User: The target is a MarR family transcriptional regulator: MTTQPEKNSAYLKFLNLVKALREMPTFPVMDATEERLLHHLESAWMAGKQVTVLEAMQLDAETSPATVHRRLKTLRKKGLITLTVDESDNRVKYVSATALATEYFAQLNNALIAATKGT

The starting antibody Fv, numbered sequentially along each chain, is: VH: EVQLVESGGGLVQPGGSLRLSCVASGLTSGIYYMSWVRQAPGKGLEWVSAILIVLGTTYYSDSVKGRFTISRDSSMNTLYLQMDSLRVEDTAVYFCARSIPAEKRKGRGGMAVLEYWGQGTLVTVSS VL: QSVVTQPPSVSAAPGQKVTISCSGGSFGSSIGAVSWYQQLPGTAPKLLIYDNSKRPSGIPDRFSGSKSGTSATLDITGLQTGDEADYYCGTLDRSRASVVFGGGTKLTVL

Modelled complex:
């Protein structure tokens, strides 16, 4: 328990901002495994890496490749990722963010920035 | 106590523009939405638009999307509704309303829970 | 087209109970969290009930709300002449990311 001043609660402000965003039905609904996978993909993408489907299945050490493969399918069905075929080898598919995923991360970033402005 | 006062209503021709203001006093801190809700004469309530004040994220009903713009000033004490390309069917009393803050609500649909309301400003669109 | 339906009117004598219903049309499998508003003649709406059954401070407990399956109800007991008003339910329309109000119910106290 803490009774610290509200100014020391930037993290709580962030959590409440995200709660407000999640209350809208247009905000993507993901289970914990889907969201963790999408965050791993974002880390790789921001590092400049192209991620194949096979590589994506290895990103989350806490989740079996079979489970990750199923969650790639549900993320795609939800419009958060898309697959593009390698121009030189049609057996290789890359996992890419959609505009919906890009907006999801932008909204989280904006909430984080806003949460720090009163501290 | 929160108090909301709308202004800017009036008579305008179809195709014209009008800007409504809602000045809020007694605001407490919190994560909340501000909304515009309208009521045509003798009709029910129709939600128009909302903004999540701290983040600036906006939402619009299909009937006004592309024509109306919700915004707030830098102090976050004044809410605006810029109404362009007005039609006769936009004739209504326009209310400003504030949601219950996210900290005090459980469940989804926070912008659908309107705790404080102004008294409204009349917009008449006619030739 | 409205996806939220209310009866257009209800009436009862002072002291009696009325029930006003609110049902969703095409909300998929269930209606979302429901709020209720009272609009006295010539005034702005006032929040009576939120999150299906919670009362804001200052709302007497003779106003109560509930939700069951695809519908919600507002119960008013111990009717008073001052309860004569229009009553609206409101909810989030998930498919349109918008707020939807029911068409309103006029309560007449005989």
């Amino acid at each position: 328990m803490t009774t610290q001043p509200e100014k020391n609660s930037a993290y709580l402000k962030f959590l409440n901002l995200v709660k407000a965003l999640r209350e809208m039905p247009t905000f993507p609904v993901m289970d914990a495994t889907e969201e963790r996978l999408l965050h791993h993909l974002e880390s790789a993408w921001m590092a400049g890496k192209q991620v194949t489907v096979l590589e994506a299945m290895q990103l989350d050490a806490e989740t079996s490749p079979a489970t990750v493969h199923r969650r790639l399918k549900t993320l795609r069905k939800k419009g958060l990722i898309t697959l593009t075929v390698d121009e030189s080898d049609n057996r290789v598919k890359y996992v890419s963010a959609t505009a919906l995923a890009t907006e999801y991360f932008a909204q989280l970033n904006n909430a984080l920035i806003a949460a720090t402005k009163g501290t | 106590e929160v108090q909301l006062v709308e202004s800017g209503g009036g008579l305008v021709q179809p195709g014209g523009s009008l800007r409504l203001s809602c000045v809020a006093s007694g605001l407490t801190s919190g994560i909340y939405y501000m909304s515009w809700v309208r009521q045509a004469p003798g009709k029910g309530l129709e939600w128009v638009s909302a903004i999540l004040i701290v983040l600036g994220t906006t939402y619009y009903s299909d009937s006004v999307k592309g024509r109306f713009t919700i915004s707030r000033d830098s102090s976050m004490n004044t809410l605006y509704l810029q109404m362009d390309s007005l039609r006769v069917e936009d004739t209504a009393v326009y209310f400003c309303a504030r949601s219950i803050p996210a900290e005090k609500r459980k469940g989804r649909g926070g912008m659908a829970v309107l705790e404080y309301w102004g008294q409204g400003t009349l917009v008449t669109v006619s030739s | 087209q409205s996806v939220v339906t209310q009866p257009p009117s209800v009436s009862a004598a002072p002291g009696q109970k009325v029930t006003i219903s609110c049902s969703g049309g095409s909300f998929g499998s269930s209606i979302g969290a429901v709020s209720w508003y009272q609009q006295l003649p010539g005034t702005a709406p006032k929040l009576l009930i939120y999150d299906n059954s919670k009362r804001p401070s200052g709302i007497p407990d003779r106003f109560s709300g509930s939700k069951s399956g695809t519908s919600a109800t507002l119960d008013i007991t111990g009717l008073q002449t001052g309860d004569e008003a229009d009553y609206y339910c409101g909810t989030l329309d998930r498919s349109r990311a918008s707020v939807v109000f029911g068409g309103g119910t006029k309560l007449t106290v005989l």

Advisor: Every structure and binding effect here is computed, not measured.

User: What do H:p.Ile31Ser, H:p.Tyr33Phe and H:p.Thr57Val do in the opening round? H: and L: mark the heavy and light chains; unprefixed residues are the target's.

Advisor: Predicted affinity is higher, and this becomes the reference, the design carried forward. In CDR-H1, H:Ser31 keeps isoleucine's contacts with Asn16 and Leu17. H:Phe33 gives up tyrosine's hydrogen bond to the Ala20 backbone and rests against Ala20 and Met24. In CDR-H2, H:Val57 reaches Met24, where threonine had no stable contact. Shedding hydroxyls may suit this nonpolar patch, but no single swap can take the credit.

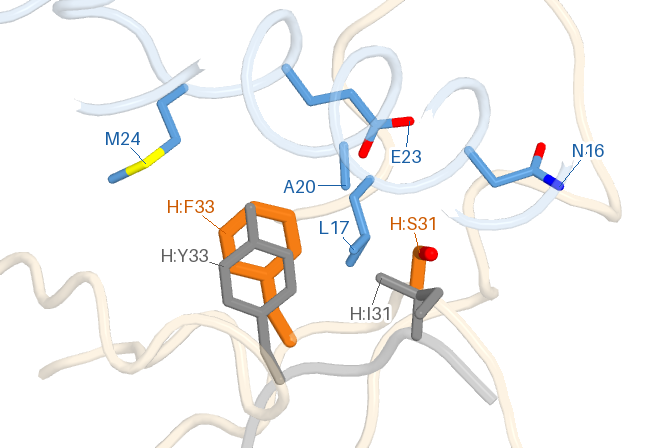
H:p.Ile31Ser and H:p.Tyr33Phe near Asn16, Leu17, Ala20 and Met24, with old side chains gray, new ones orange and target residues blue. Each close-up shows one of several predicted models, with close polar atoms joined by dashes; the text follows the consensus of the predictions, so the two can differ.

User: What about H:p.Ser31Arg?

Advisor: It is predicted to bind far more weakly. Serine sits against Asn16 and Leu17, whereas the arginine variant cannot be placed reliably. A long, positive side chain may fit poorly beside this helix, which also carries Lys13 and Lys19.

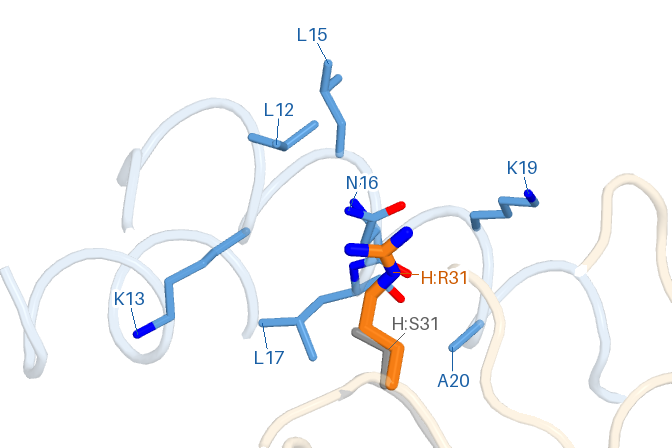
H:p.Ser31Arg overlaid on the earlier pose, near Lys13, Asn16, Leu17 and Lys19.

User: And H:p.Ser31Gly with H:p.Lys106Ala?

Advisor: The predicted effect is about neutral, so the reference stays. Glycine loses serine's contacts and only brushes Ala20. In CDR-H3, alanine drops lysine's faint contact with Lys19. Neither original side chain seems essential, though new contacts from H:Leu52 to Met24 and L:Arg94 to Pro25 may compensate.

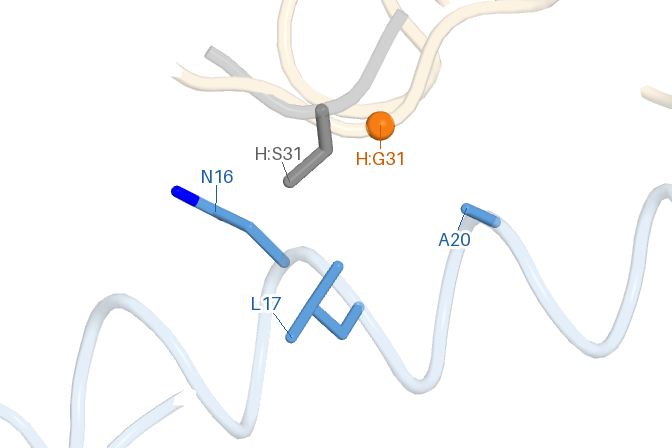
H:p.Ser31Gly beside Asn16, Leu17 and Ala20.

User: How do H:p.Val54Leu and H:p.Glu103His fare?

Advisor: The pair is far inferior by the score. H:Val54 lies against Leu17 and H:Glu103 against Asn16, but the variant has no dependable pose. Leucine might crowd the helix, or losing the negative charge near its lysines might hurt.

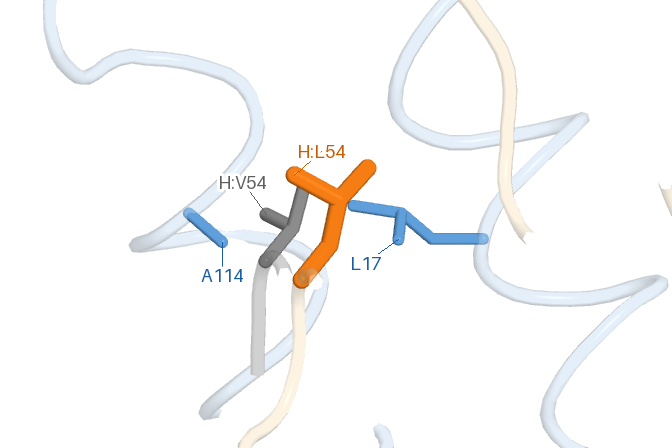
H:p.Val54Leu with Leu17 and Ala114.

User: What happens with H:p.Gly109Ser and H:p.Val113Ala?

Advisor: This design is predicted to bind more tightly and becomes the reference. H:Ser109 only grazes Glu23, as glycine did, and H:113 has no lasting target contact either way. Elsewhere, H:Arg108 gains contact with Glu23 and L:Arg94 hydrogen-bonds to the Met24 backbone, while H:Gly110 loses its backbone bond to Glu23. The benefit may be indirect, through the shape of CDR-H3.

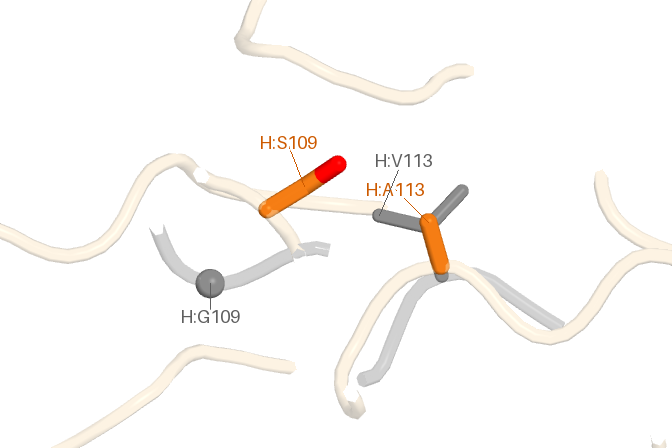
H:p.Gly109Ser and H:p.Val113Ala, with no target residue close enough to draw.

User: Next, H:p.Ser31Trp, H:p.Glu103Gln and L:p.Ser98Asn?

Advisor: Predicted affinity is much lower. Tryptophan keeps serine's contacts and adds Lys13, but glutamine loosens the contact with Asn16, and L:Asn98 loses serine's light touch on Pro25. Although H:Arg108 and H:Gly110 gain hydrogen bonds, H:Phe33 leaves Ala20 and L:Arg94 releases the backbone of Arg22 and Met24. The bulky ring may shift the binder, though it is not tested alone.

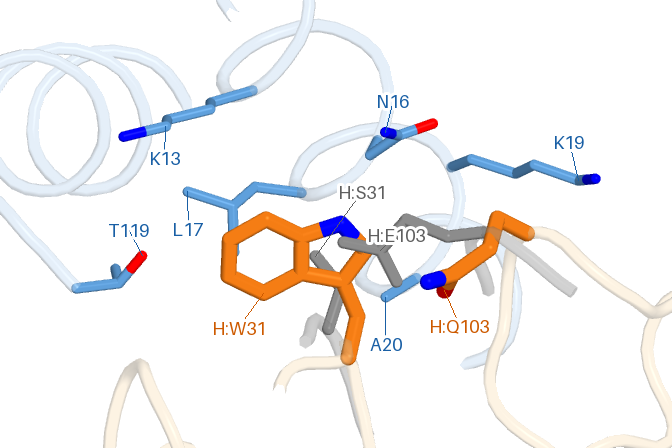
H:p.Ser31Trp and H:p.Glu103Gln near Lys13, Asn16, Leu17 and Lys19.

User: What of H:p.Ser31Phe, H:p.Arg108Asp and L:p.Arg94Val?

Advisor: The predicted effect is strongly negative, and the variant's position is uncertain. In the reference, H:Arg108 lies along Arg22 and Glu23, and L:Arg94 bonds to the target backbone at Arg22, Met24, Pro25 and Phe27. Valine's side chain cannot make those bonds, aspartate could repel Glu23, and phenylalanine could crowd Asn16 and Leu17. Any of these might contribute.

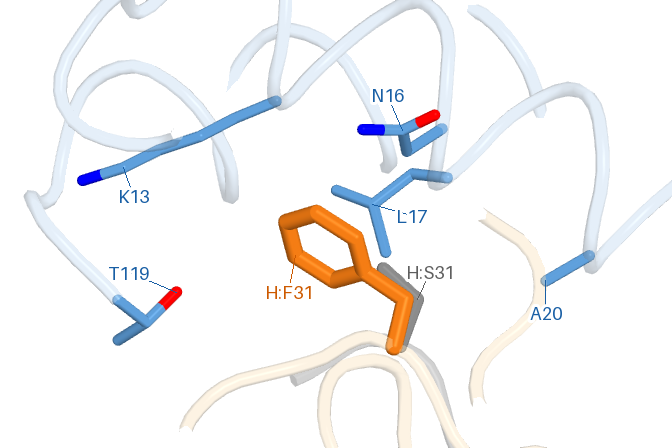
H:p.Ser31Phe near Lys13, Asn16, Leu17 and Ala20.

User: And H:p.Ser31Asn alone?

Advisor: By the score it is far inferior. No trustworthy pose replaces serine's fit against Asn16 and Leu17. The site seems to favor small residues, yet the starting isoleucine also sat there, so shape or polarity probably matters alongside size.

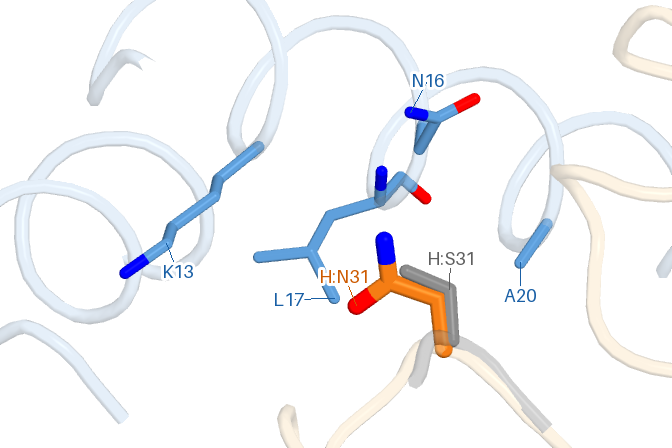
H:p.Ser31Asn overlaid on the earlier pose, near Asn16, Leu17 and Ala20.

User: What comes of H:p.Leu55Met with H:p.Gly110Leu?

Advisor: Together they are predicted to bind much more weakly. Methionine keeps leucine's contacts with Leu17, Leu21 and Ala111 and adds Asn110. Where glycine skimmed Glu23, H:Leu110 presses on Ala20 and Glu23 and makes a backbone hydrogen bond to the latter. However, H:Phe33 loses Met24, H:Tyr59 trades Thr26 for Met24, and H:Arg108 loses Glu23. The new contacts may displace more useful ones.

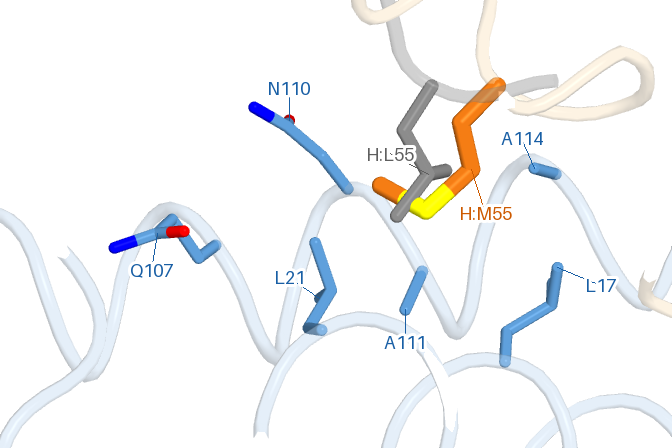
H:p.Leu55Met among Leu17, Leu21, Asn110 and Ala111.

User: How about H:p.Arg105Lys, H:p.Gly110Thr and L:p.Leu92Pro?

Advisor: Predicted affinity is far lower, with no credible pose. In the reference, H:Arg105 forms a salt bridge with Glu23 and a backbone hydrogen bond to Lys19, H:Gly110 skims Glu23, and L:Leu92 touches Pro25. Lysine keeps the charge but lacks arginine's bonding geometry, while threonine and proline restrict their loops. The cause cannot be singled out.

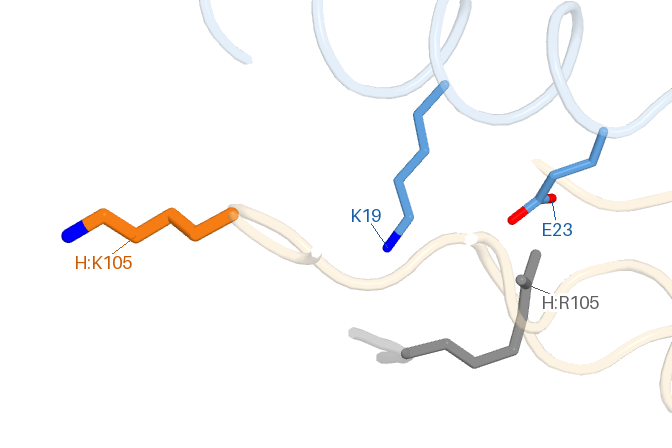
H:p.Arg105Lys overlaid on the earlier pose, with Lys19 and Glu23.

User: What does L:p.Ser98Arg do?

Advisor: It is superior by the score and becomes the reference. Like serine, this CDR-L3 arginine hardly reaches Pro25, so its own contacts do not explain the gain. L:Val99 now meets Pro25 and H:Val57 meets Gln107, while H:Tyr59 leaves Thr26, suggesting a small resettling of the interface.

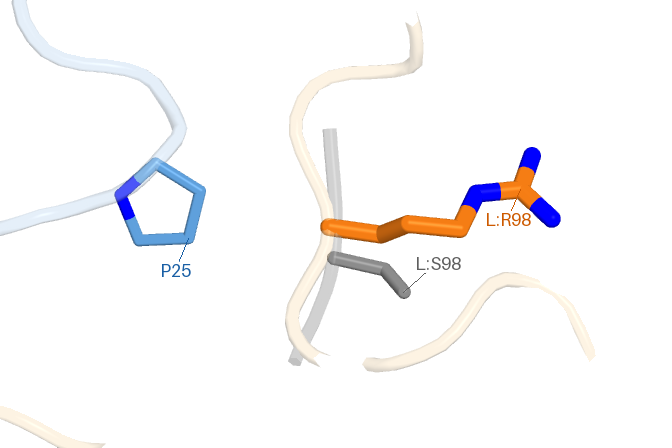
L:p.Ser98Arg near Pro25.

User: And H:p.Arg108Lys with L:p.Val99Pro?

Advisor: The predicted effect is negative. Arginine lies along Arg22 and Glu23, despite sharing Arg22's charge, whereas lysine just brushes Glu23. Proline weakens valine's contact with Pro25, and L:Arg94 loses its bonds to the Arg22 and Met24 backbone. Both swaps seem to loosen the hold where the target helix becomes a loop.

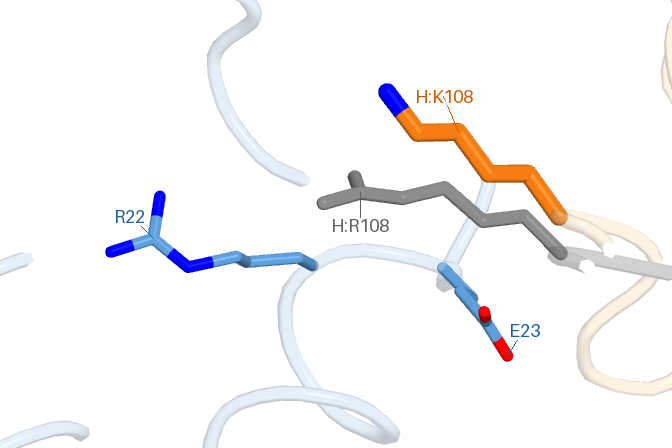
H:p.Arg108Lys beside Arg22 and Glu23.

User: How does H:p.Ala102Gln fare?

Advisor: It is predicted to bind far more weakly, and its placement is unreliable. Alanine nestles against Lys19 and Ala20, with a backbone hydrogen bond to Lys19. So close an approach probably leaves no room for glutamine.

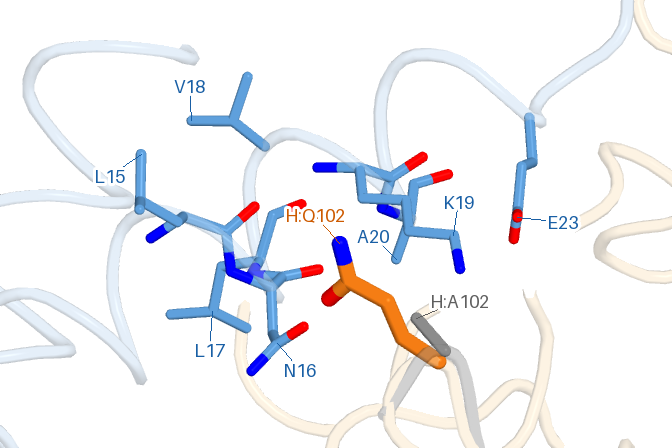
H:p.Ala102Gln overlaid on the earlier pose, near Asn16, Lys19, Ala20 and Glu23.

User: What about L:p.Val99Ile?

Advisor: Predicted affinity is lower. Valine rests on Pro25, but isoleucine keeps no consistent target contact, and a new contact between H:Leu55 and Asn110 does not make up the difference. Both side chains are nonpolar and branched, so exact fit seems to matter.

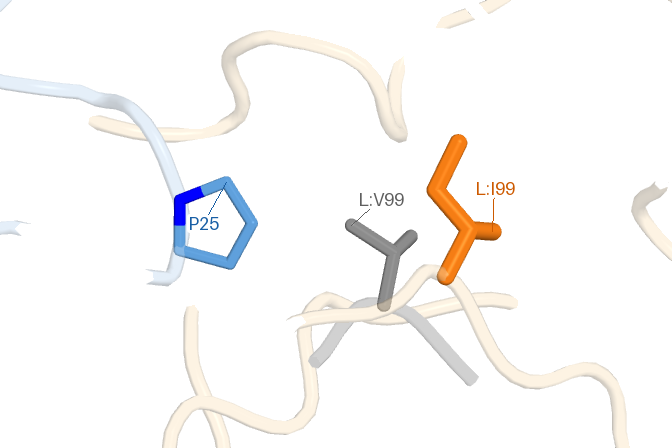
L:p.Val99Ile near Pro25.

User: And H:p.Leu52Phe, H:p.Glu103Ser and L:p.Arg94Glu?

Advisor: This combination is far inferior by the score and finds no convincing pose. Phenylalanine may overfill leucine's place against Ala20 and Leu21, and serine may not reach Asn16. Glutamate cannot donate arginine's hydrogen bonds to the Arg22 and Met24 backbone. Their separate effects are unknown.

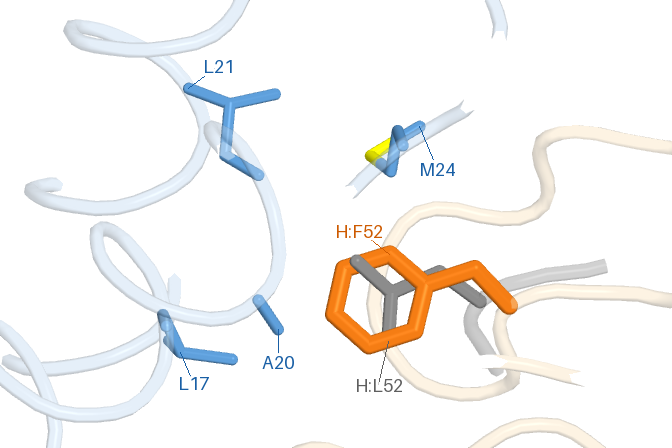
H:p.Leu52Phe near Leu17, Ala20, Leu21 and Met24.

User: Which design is best overall?

Advisor: The one carrying H:p.Ile31Ser, H:p.Tyr33Phe, H:p.Thr57Val, H:p.Gly109Ser, H:p.Val113Ala and L:p.Ser98Arg. It is predicted to bind far more tightly than the start, with moderate confidence in the interface.

Its sequence is: VH: EVQLVESGGGLVQPGGSLRLSCVASGLTSGSYFMSWVRQAPGKGLEWVSAILIVLGVTYYSDSVKGRFTISRDSSMNTLYLQMDSLRVEDTAVYFCARSIPAEKRKGRSGMAALEYWGQGTLVTVSS VL: QSVVTQPPSVSAAPGQKVTISCSGGSFGSSIGAVSWYQQLPGTAPKLLIYDNSKRPSGIPDRFSGSKSGTSATLDITGLQTGDEADYYCGTLDRSRARVVFGGGTKLTVL

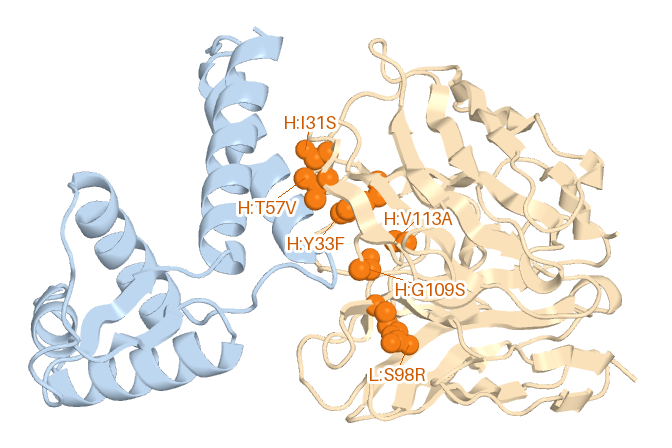
The whole final complex, with the target pale blue, the binder pale orange and side chains that differ from the start as orange spheres.

User: What does this target want from a binder?

Advisor: The predictions favor nonpolar side chains over Leu17, Ala20, Leu21 and Met24, supplied by H:Phe33, H:Leu52, H:Val54, H:Leu55 and H:Val57. Close to the helix they favor small residues: serine or perhaps glycine at H:31, and alanine at H:102. Arginines serve the polar edge, with H:Arg105 pairing with Glu23, H:Arg108 lying along Arg22 and Glu23, and L:Arg94 bonding to the backbone. L:Val99 suits Pro25, and L:Arg98 appears to help indirectly.

They disfavor arginine or asparagine at H:31, glutamine at H:102 and isoleucine at L:99, each tested alone. Aromatics at H:31 and replacements of H:Glu103, H:Gly110 or the contacting arginines also look best avoided, though that evidence comes only from combined swaps.